# Reading an antibody interface with a Varibaculum DUF7455 domain

How does a binder cover a surface where charges, histidines and oily side chains lie close together? Nonpolar groups benefit from burial, but polar groups need new partners to replace the water they lose. An antibody Fv faces this problem on a DUF7455 domain-containing protein from Varibaculum.

The target sequence: MSEQTYVFDATDRCDTCGAQAWVLARLEAGNLFFCAHHAHALVPALRESGAEIVDNTEQLHLEEAENAPLTSLSRAR

The starting Fv: VH: QVQLVQSGAEVKKPGSSVKVSCKASGYGSDILIFSWVRQAPGQGLEWIGGIDSILDTTNYNAKFQGRVTITVDKSTTTAYMELSSLRSEDTAVYFCARLIISASSGLPDVWGQGTTVTVSS VL: DIQMTQSPSSLSASVGDRVTITCKASQSVGRLLAWYQQKPGKAPKFLIYANNPGQSGVPDRFSGSGSGTDFTLTISSLQPEDFATYFCQQRLSHPHTFGQGTKLEIK

Folding the sequences together gives this model.
Amino acid sequence: MSEQTYVFDATDRCDTCGAQAWVLARLEAGNLFFCAHHAHALVPALRESGAEIVDNTEQLHLEEAENAPLTSLSRAR
Amino acid sequence: QVQLVQSGAEVKKPGSSVKVSCKASGYGSDILIFSWVRQAPGQGLEWIGGIDSILDTTNYNAKFQGRVTITVDKSTTTAYMELSSLRSEDTAVYFCARLIISASSGLPDVWGQGTTVTVSS
Amino acid sequence: DIQMTQSPSSLSASVGDRVTITCKASQSVGRLLAWYQQKPGKAPKFLIYANNPGQSGVPDRFSGSGSGTDFTLTISSLQPEDFATYFCQQRLSHPHTFGQGTKLEIK
Repeated sequence: MSEQTYVFDATDRCDTCGAQAWVLARLEAGNLFFCAHHAHALVPALRESGAEIVDNTEQLHLEEAENAPLTSLSRAR
Repeated sequence: QVQLVQSGAEVKKPGSSVKVSCKASGYGSDILIFSWVRQAPGQGLEWIGGIDSILDTTNYNAKFQGRVTITVDKSTTTAYMELSSLRSEDTAVYFCARLIISASSGLPDVWGQGTTVTVSS
Repeated sequence: DIQMTQSPSSLSASVGDRVTITCKASQSVGRLLAWYQQKPGKAPKFLIYANNPGQSGVPDRFSGSGSGTDFTLTISSLQPEDFATYFCQQRLSHPHTFGQGTKLEIK
């Protein structure tokens, strides 16, 4: 399976906390979704269990940059 | 695999406090996300609160209205739940749990064995 | 708080029966719903989350369905070890409320 076959939207919710999900773990038993913070902590163990990871956190970073206040230009640069 | 071992049974008087510990050990014990759930005799399950050390958040059921405090000691991988101003209706078995997700992942959902807290005059 | 209502509160069934238990949320929880089995004197045991099979060791006769507000746990062919109390739990928002439970008894 391709890691890039899933299109995320705001209805995709982190299975640990309910926040918007940006990472998908595909397992034979079913899919798990994670926010960026939980993915960072949990994906290594999930990969060891054989999960295929679809990571859309680059899109999260792009959206945060688009929504950043102007006074935060150093973060955008 | 991760195991959660809770502290022993407690008998308390009304108005006092109880602090229950929940030590995680084994593979994945450094994932410090805990929920506390209680079950009064003959009753269902009631979510008390939880702590998520990845997000640095703690959340409580408003029913306990400032009587509960949940903490984690990262160095011992131990969660604590303290319930103050005890009443007889707080008599229950108190469970800790790590309820992340269990889909044959490396991070199964696990429960502690339960801690009986009895509040009587 | 999201209220979780299970039906029925109890039922009697025989070994080999197909059993269904329902759980209704007061507002949408999407797919973030878990099912647990509990036997007297024991901690709850995880069965199913988001209609996916639970941990290793959960028999294939357990299946979940539904999304949003209406969820069903099905046991396709009841076994002696399945007589227990079953709970649903929503995990979308705090507090992570449980249903009141469904006690499954031997007929």

Numbering is sequential along each chain. Binder residues are marked VH or VL, and unmarked residues belong to the target. All structures and binding effects are computed rather than measured.

Initially, VH lies against the target's helical residues around H38 and L42, while VL meets loop residues R13 and D15. Each variant is built on the running best and compared with it.

## VH L55->K

Does lysine at this CDR-H2 position weaken or strengthen the binder's grip? It greatly strengthens the predicted grip, and this variant becomes the running best.

Lysine rests against C17, H37 and H38, just as leucine does, but the pose shifts. VH I54 gains L42, VH I101 gains L46, and VH L107 trades A45 for D15, while VH S105 loses a backbone hydrogen bond to S49. The benefit may come from this reseating.

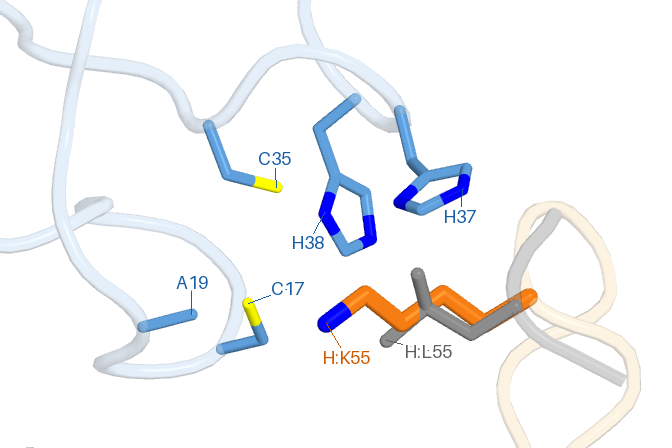
VH L55->K beside target C17, H37 and H38, with the old side chain gray, the new one orange and target residues blue. Each close-up shows one of several predicted models, with close polar atoms joined by dashes; the text counts only contacts that most of the models share.

## VL Y49->F

How would you characterise this framework substitution's effect on the bound state? The modelled complex is destabilised, so tyrosine stays.

Phenylalanine still touches D15 but lacks the hydroxyl that hydrogen-bonds to it. Depriving the carboxylate of a partner probably costs more than a new contact between VH L99 and T16 returns.

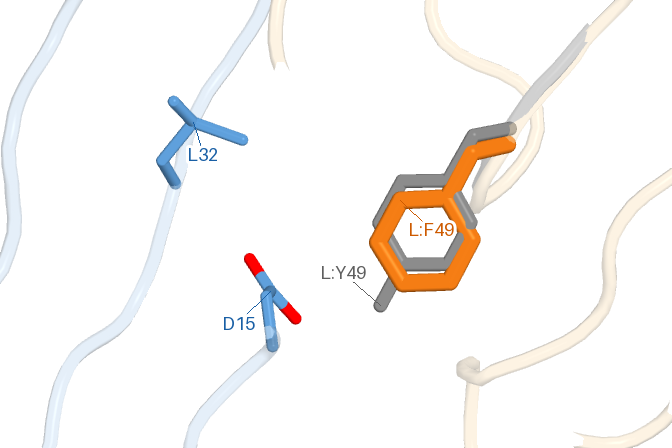
VL Y49->F beside target D15 and L32.

## VH D109->T

Would you say threonine here in CDR-H3 hurts or helps? It helps predicted binding and is carried forward.

Neither side chain steadily touches the target, so the effect is presumably indirect. Elsewhere, VH I54 gains a backbone hydrogen bond to H37, and VH L99 settles against T16.

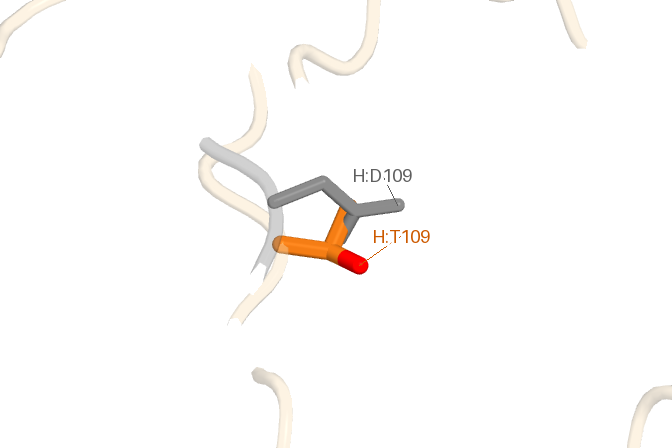
VH D109->T, with no target residue near enough to draw.

## VH I31->M, I54->N, I101->S and G106->L

Do these substitutions weaken or strengthen binding? They weaken predicted binding sharply and are dropped.

In the running best, VH I31 touches L42, VH I54 covers H37, H38, A41 and L42, and VH I101 meets L42 and L46. VH G106 only grazes the target. The variant cannot be placed reliably, so its contacts are unknown. Making two isoleucines polar plausibly spoils the packing, but no single substitution can be blamed.

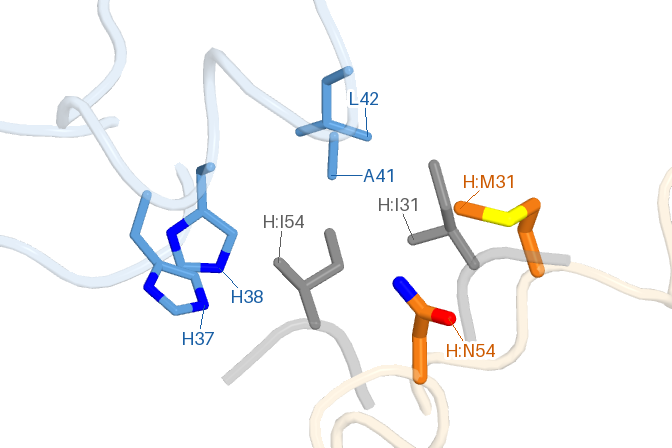
VH I54->N and I31->M, laid onto the earlier pose beside target H37, H38, A41 and L42.

## VH S105->F

Can you tell whether a ring here in CDR-H3 loosens or tightens the grip? It does neither: the predicted grip is essentially unchanged, and serine stays.

Both residues merely brush A29, so the added bulk finds little to hold.

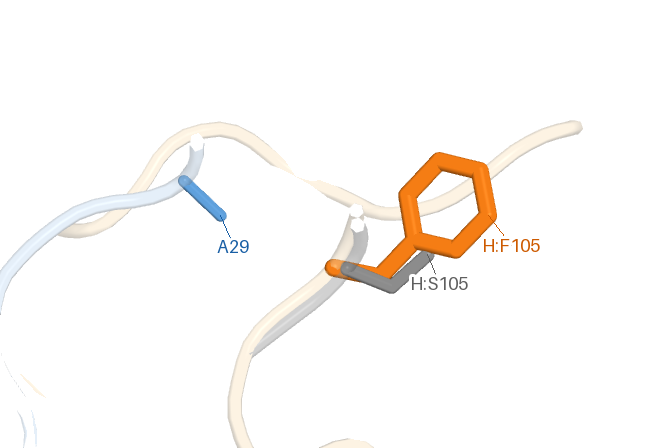
VH S105->F beside target A29.

## VH K55->L and P108->R, VL G30->N and H96->Y

What does this combination do to the bound state? It stabilises the modelled complex, giving a new running best.

In CDR-L1, VL N30 hydrogen-bonds to the T11 backbone and leans on R13, where glycine has no steady contact. VL Y96 newly skims T16 and C17, while VH R108, like proline, makes no lasting contact. The restored VH L55 keeps H37 and H38 but loses C17. Elsewhere, VH I101 gains F34, VH I54 loses its hydrogen bond to H37, and VL N52 eases off A29.

The asparagine is a tempting explanation, though its effect is not isolated. Evidently lysine at VH 55 is dispensable in this setting.

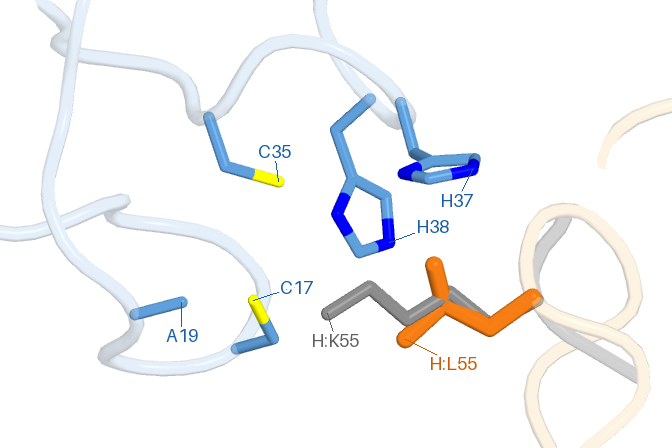
VH K55->L beside target C17, H37 and H38.

## VH I31->V and L99->V, VL R31->K and Y49->K

Does this set hurt or help? It hurts predicted binding and is set aside.

VH V31 retains L42, but the shorter VH V99 loses T16. VL R31 forms a salt bridge with D15, hydrogen-bonds to the N31 backbone and lies against F33, and its lysine replacement does none of this. VL K49 takes over both polar interactions, which apparently fails to offset the combined losses.

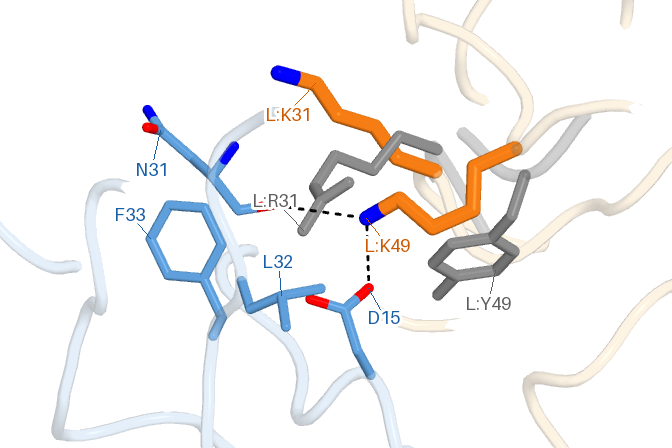
VL Y49->K and R31->K beside target D15, N31, L32 and F33.

## VH I31->E and D52->G, VL L32->F and Y49->M

Is binding weaker or stronger with these substitutions? It is predicted to be far weaker, and none is kept.

No dependable pose emerges. The original residues contact L42, H38, R13 and D15, respectively. Putting a charge beside L42 and removing two hydrogen-bonding side chains could each contribute.

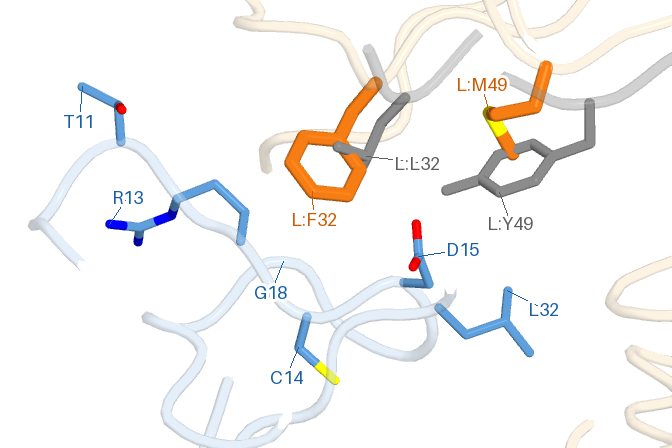
VL L32->F and Y49->M with target T11, R13, D15 and L32.

## VL Y49->H

Would you expect histidine to weaken or strengthen the grip? The computed grip hardly changes, so tyrosine remains.

Histidine gives up packing against D15 but preserves the hydrogen bond, while VL L32 moves from R13 to D15. Compared with phenylalanine, this suggests that the hydrogen bond matters more than the ring contact.

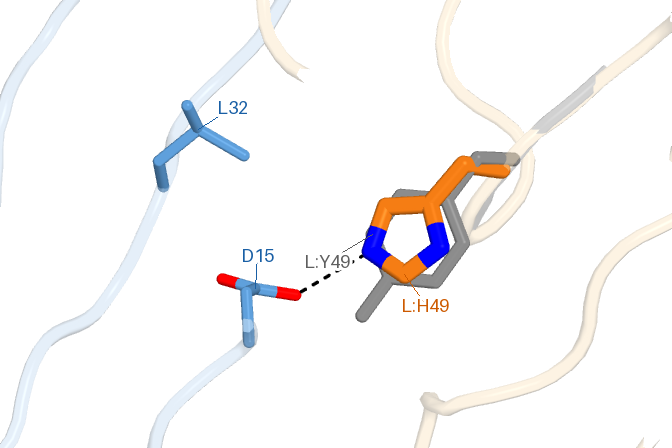
VL Y49->H beside target D15 and L32.

## VH L55->H, S104->I and S105->F, VL Y49->R

How does the bound state respond to this group? The modelled complex is strongly destabilised, and the running best stands.

VH H55 keeps leucine's contacts and adds a hydrogen bond to H38. VL R49 exchanges tyrosine's interactions for a salt bridge with D15 and a hydrogen bond to the N31 backbone. VH 104 and 105 still only graze A29. These seemingly favorable contacts do not explain the loss.

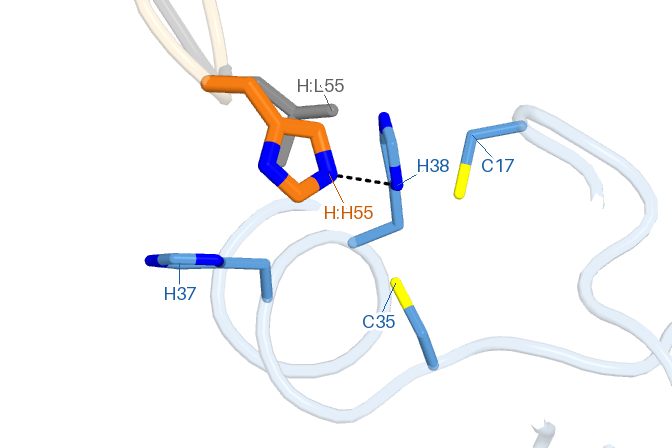
VH L55->H beside target C17, C35, H37 and H38.

## VL L32->Q

Would you say glutamine in CDR-L1 hurts or helps? It does neither to predicted binding and is not adopted.

Leucine's packing against R13 gives way to hydrogen bonds with D15 and the R13 backbone. The new bonds may only repay the lost packing and displaced water.

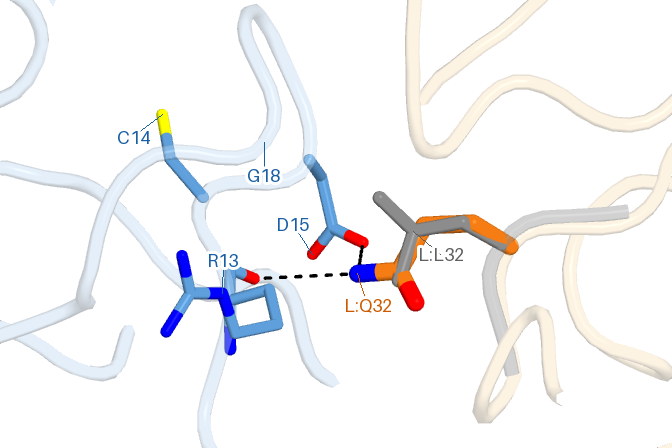
VL L32->Q beside target R13, C14, D15 and G18.

## VH L55->V

Does this shorter side chain weaken or strengthen binding? Predicted binding holds steady, and leucine stays.

Valine keeps H38 but no longer reaches H37, suggesting that the latter contact contributes little.

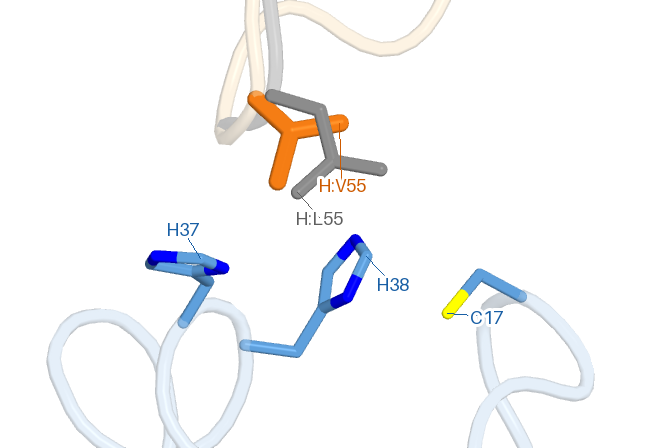
VH L55->V beside target C17, H37 and H38.

## VL N52->L

Can you judge whether leucine in CDR-L2 loosens or tightens the grip? The expected grip is much the same, so asparagine remains.

Glancing contacts with A29, G30 and N31 become packing against G30, which probably offers too little surface to matter.

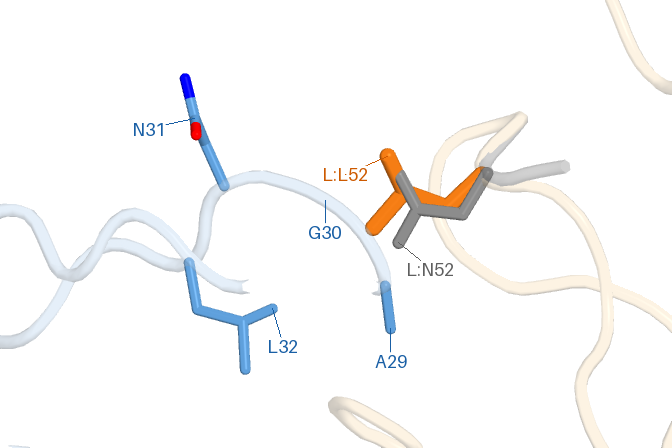
VL N52->L beside target A29, G30, N31 and L32.

## VL N30->Y

How would you describe tyrosine's impact on the bound state? Predicted stability is essentially unaltered, and asparagine is retained.

Tyrosine lies against T11 and R13 without the hydrogen bond to the T11 backbone. VL R31 also loses its D15 salt bridge and F33 contact, and VL L92 trades R13 for G18. The ring's packing may compensate.

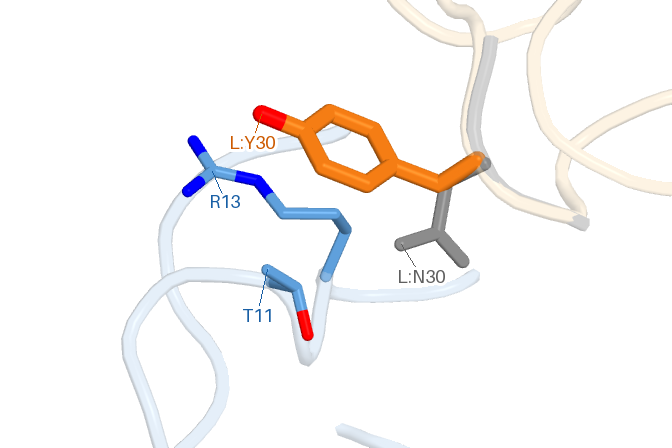
VL N30->Y beside target T11 and R13.

## VH D52->K

Does reversing this CDR-H2 charge hurt or help? It hurts predicted binding badly, so aspartate stays.

Aspartate hydrogen-bonds to H38. With lysine, the binder adopts a different pose, in which VH K52 forms a salt bridge with D15 and hydrogen-bonds to the N31 backbone. The original pairing probably helps orient the Fv.

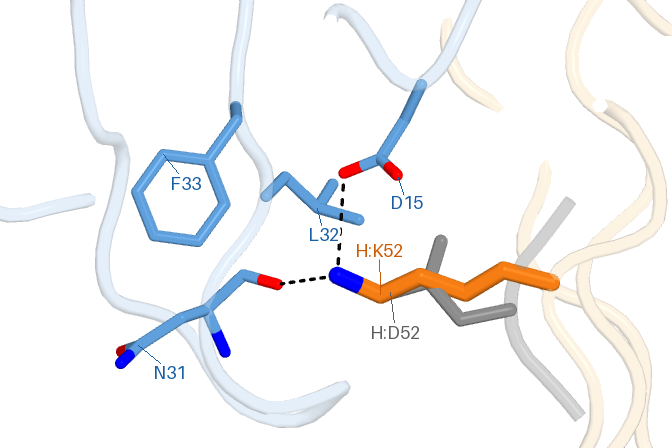
VH D52->K, with the old binder laid onto the new pose beside target D15, N31, L32 and F33.

## VH L99->T and G106->W, VL N30->Q and N52->F

Do these substitutions weaken or strengthen binding? They greatly weaken predicted binding and are discarded.

The new rings turn light touches into packing, VH W106 against L27 and A29, and VL F52 against N31 and L32. However, VH T99 loses T16, VL Q30 lacks the hydrogen bond to T11, VH I101 leaves L46 and VH L107 leaves L32. Added bulk may displace useful contacts, though the causes cannot be separated.

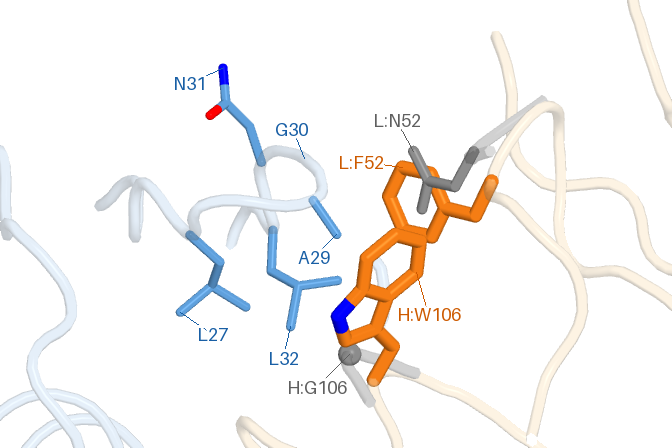
VH G106->W and VL N52->F beside target L27, A29, N31 and L32.

## What this target wants

The overall best carries VH P108->R and D109->T with VL G30->N and H96->Y, and has its original leucine back at VH 55. It is predicted to bind far better than the starting Fv.

Its sequence: VH: QVQLVQSGAEVKKPGSSVKVSCKASGYGSDILIFSWVRQAPGQGLEWIGGIDSILDTTNYNAKFQGRVTITVDKSTTTAYMELSSLRSEDTAVYFCARLIISASSGLRTVWGQGTTVTVSS VL: DIQMTQSPSSLSASVGDRVTITCKASQSVNRLLAWYQQKPGKAPKFLIYANNPGQSGVPDRFSGSGSGTDFTLTISSLQPEDFATYFCQQRLSHPYTFGQGTKLEIK

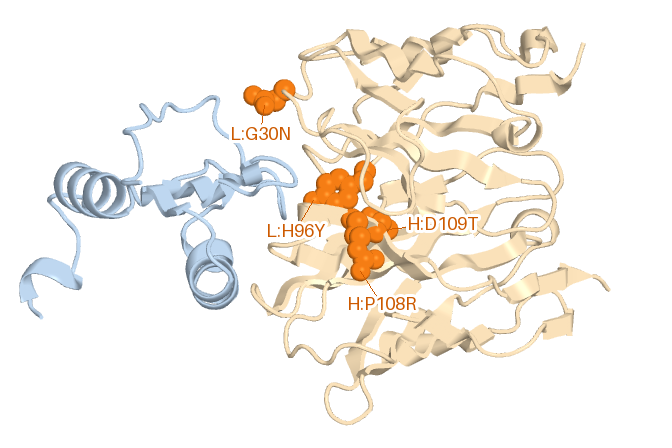
The final complex, with the target pale blue, the binder pale orange and side chains that differ from the start as orange spheres.

The predictions favor nonpolar side chains at VH 31, 54 and 101 over the patch spanning F34, A41, L42 and L46, with VH D52 hydrogen-bonding to H38. Leucine or valine serves at VH 55, while VH L99 and L107 cover T16, D15 and L32.

Along the target's loop, they favor a neutral hydrogen-bond donor for D15 at VL 49, either tyrosine or histidine. VL R31 also engages D15, though its salt bridge can be traded away. Asparagine or tyrosine suits VL 30, and leucine or glutamine suits VL 32.

They argue against lysine at VH 52, phenylalanine at VL 49 and, less specifically, replacing several established contact residues together. Extra bulk near A29 and G30 brings no predicted gain.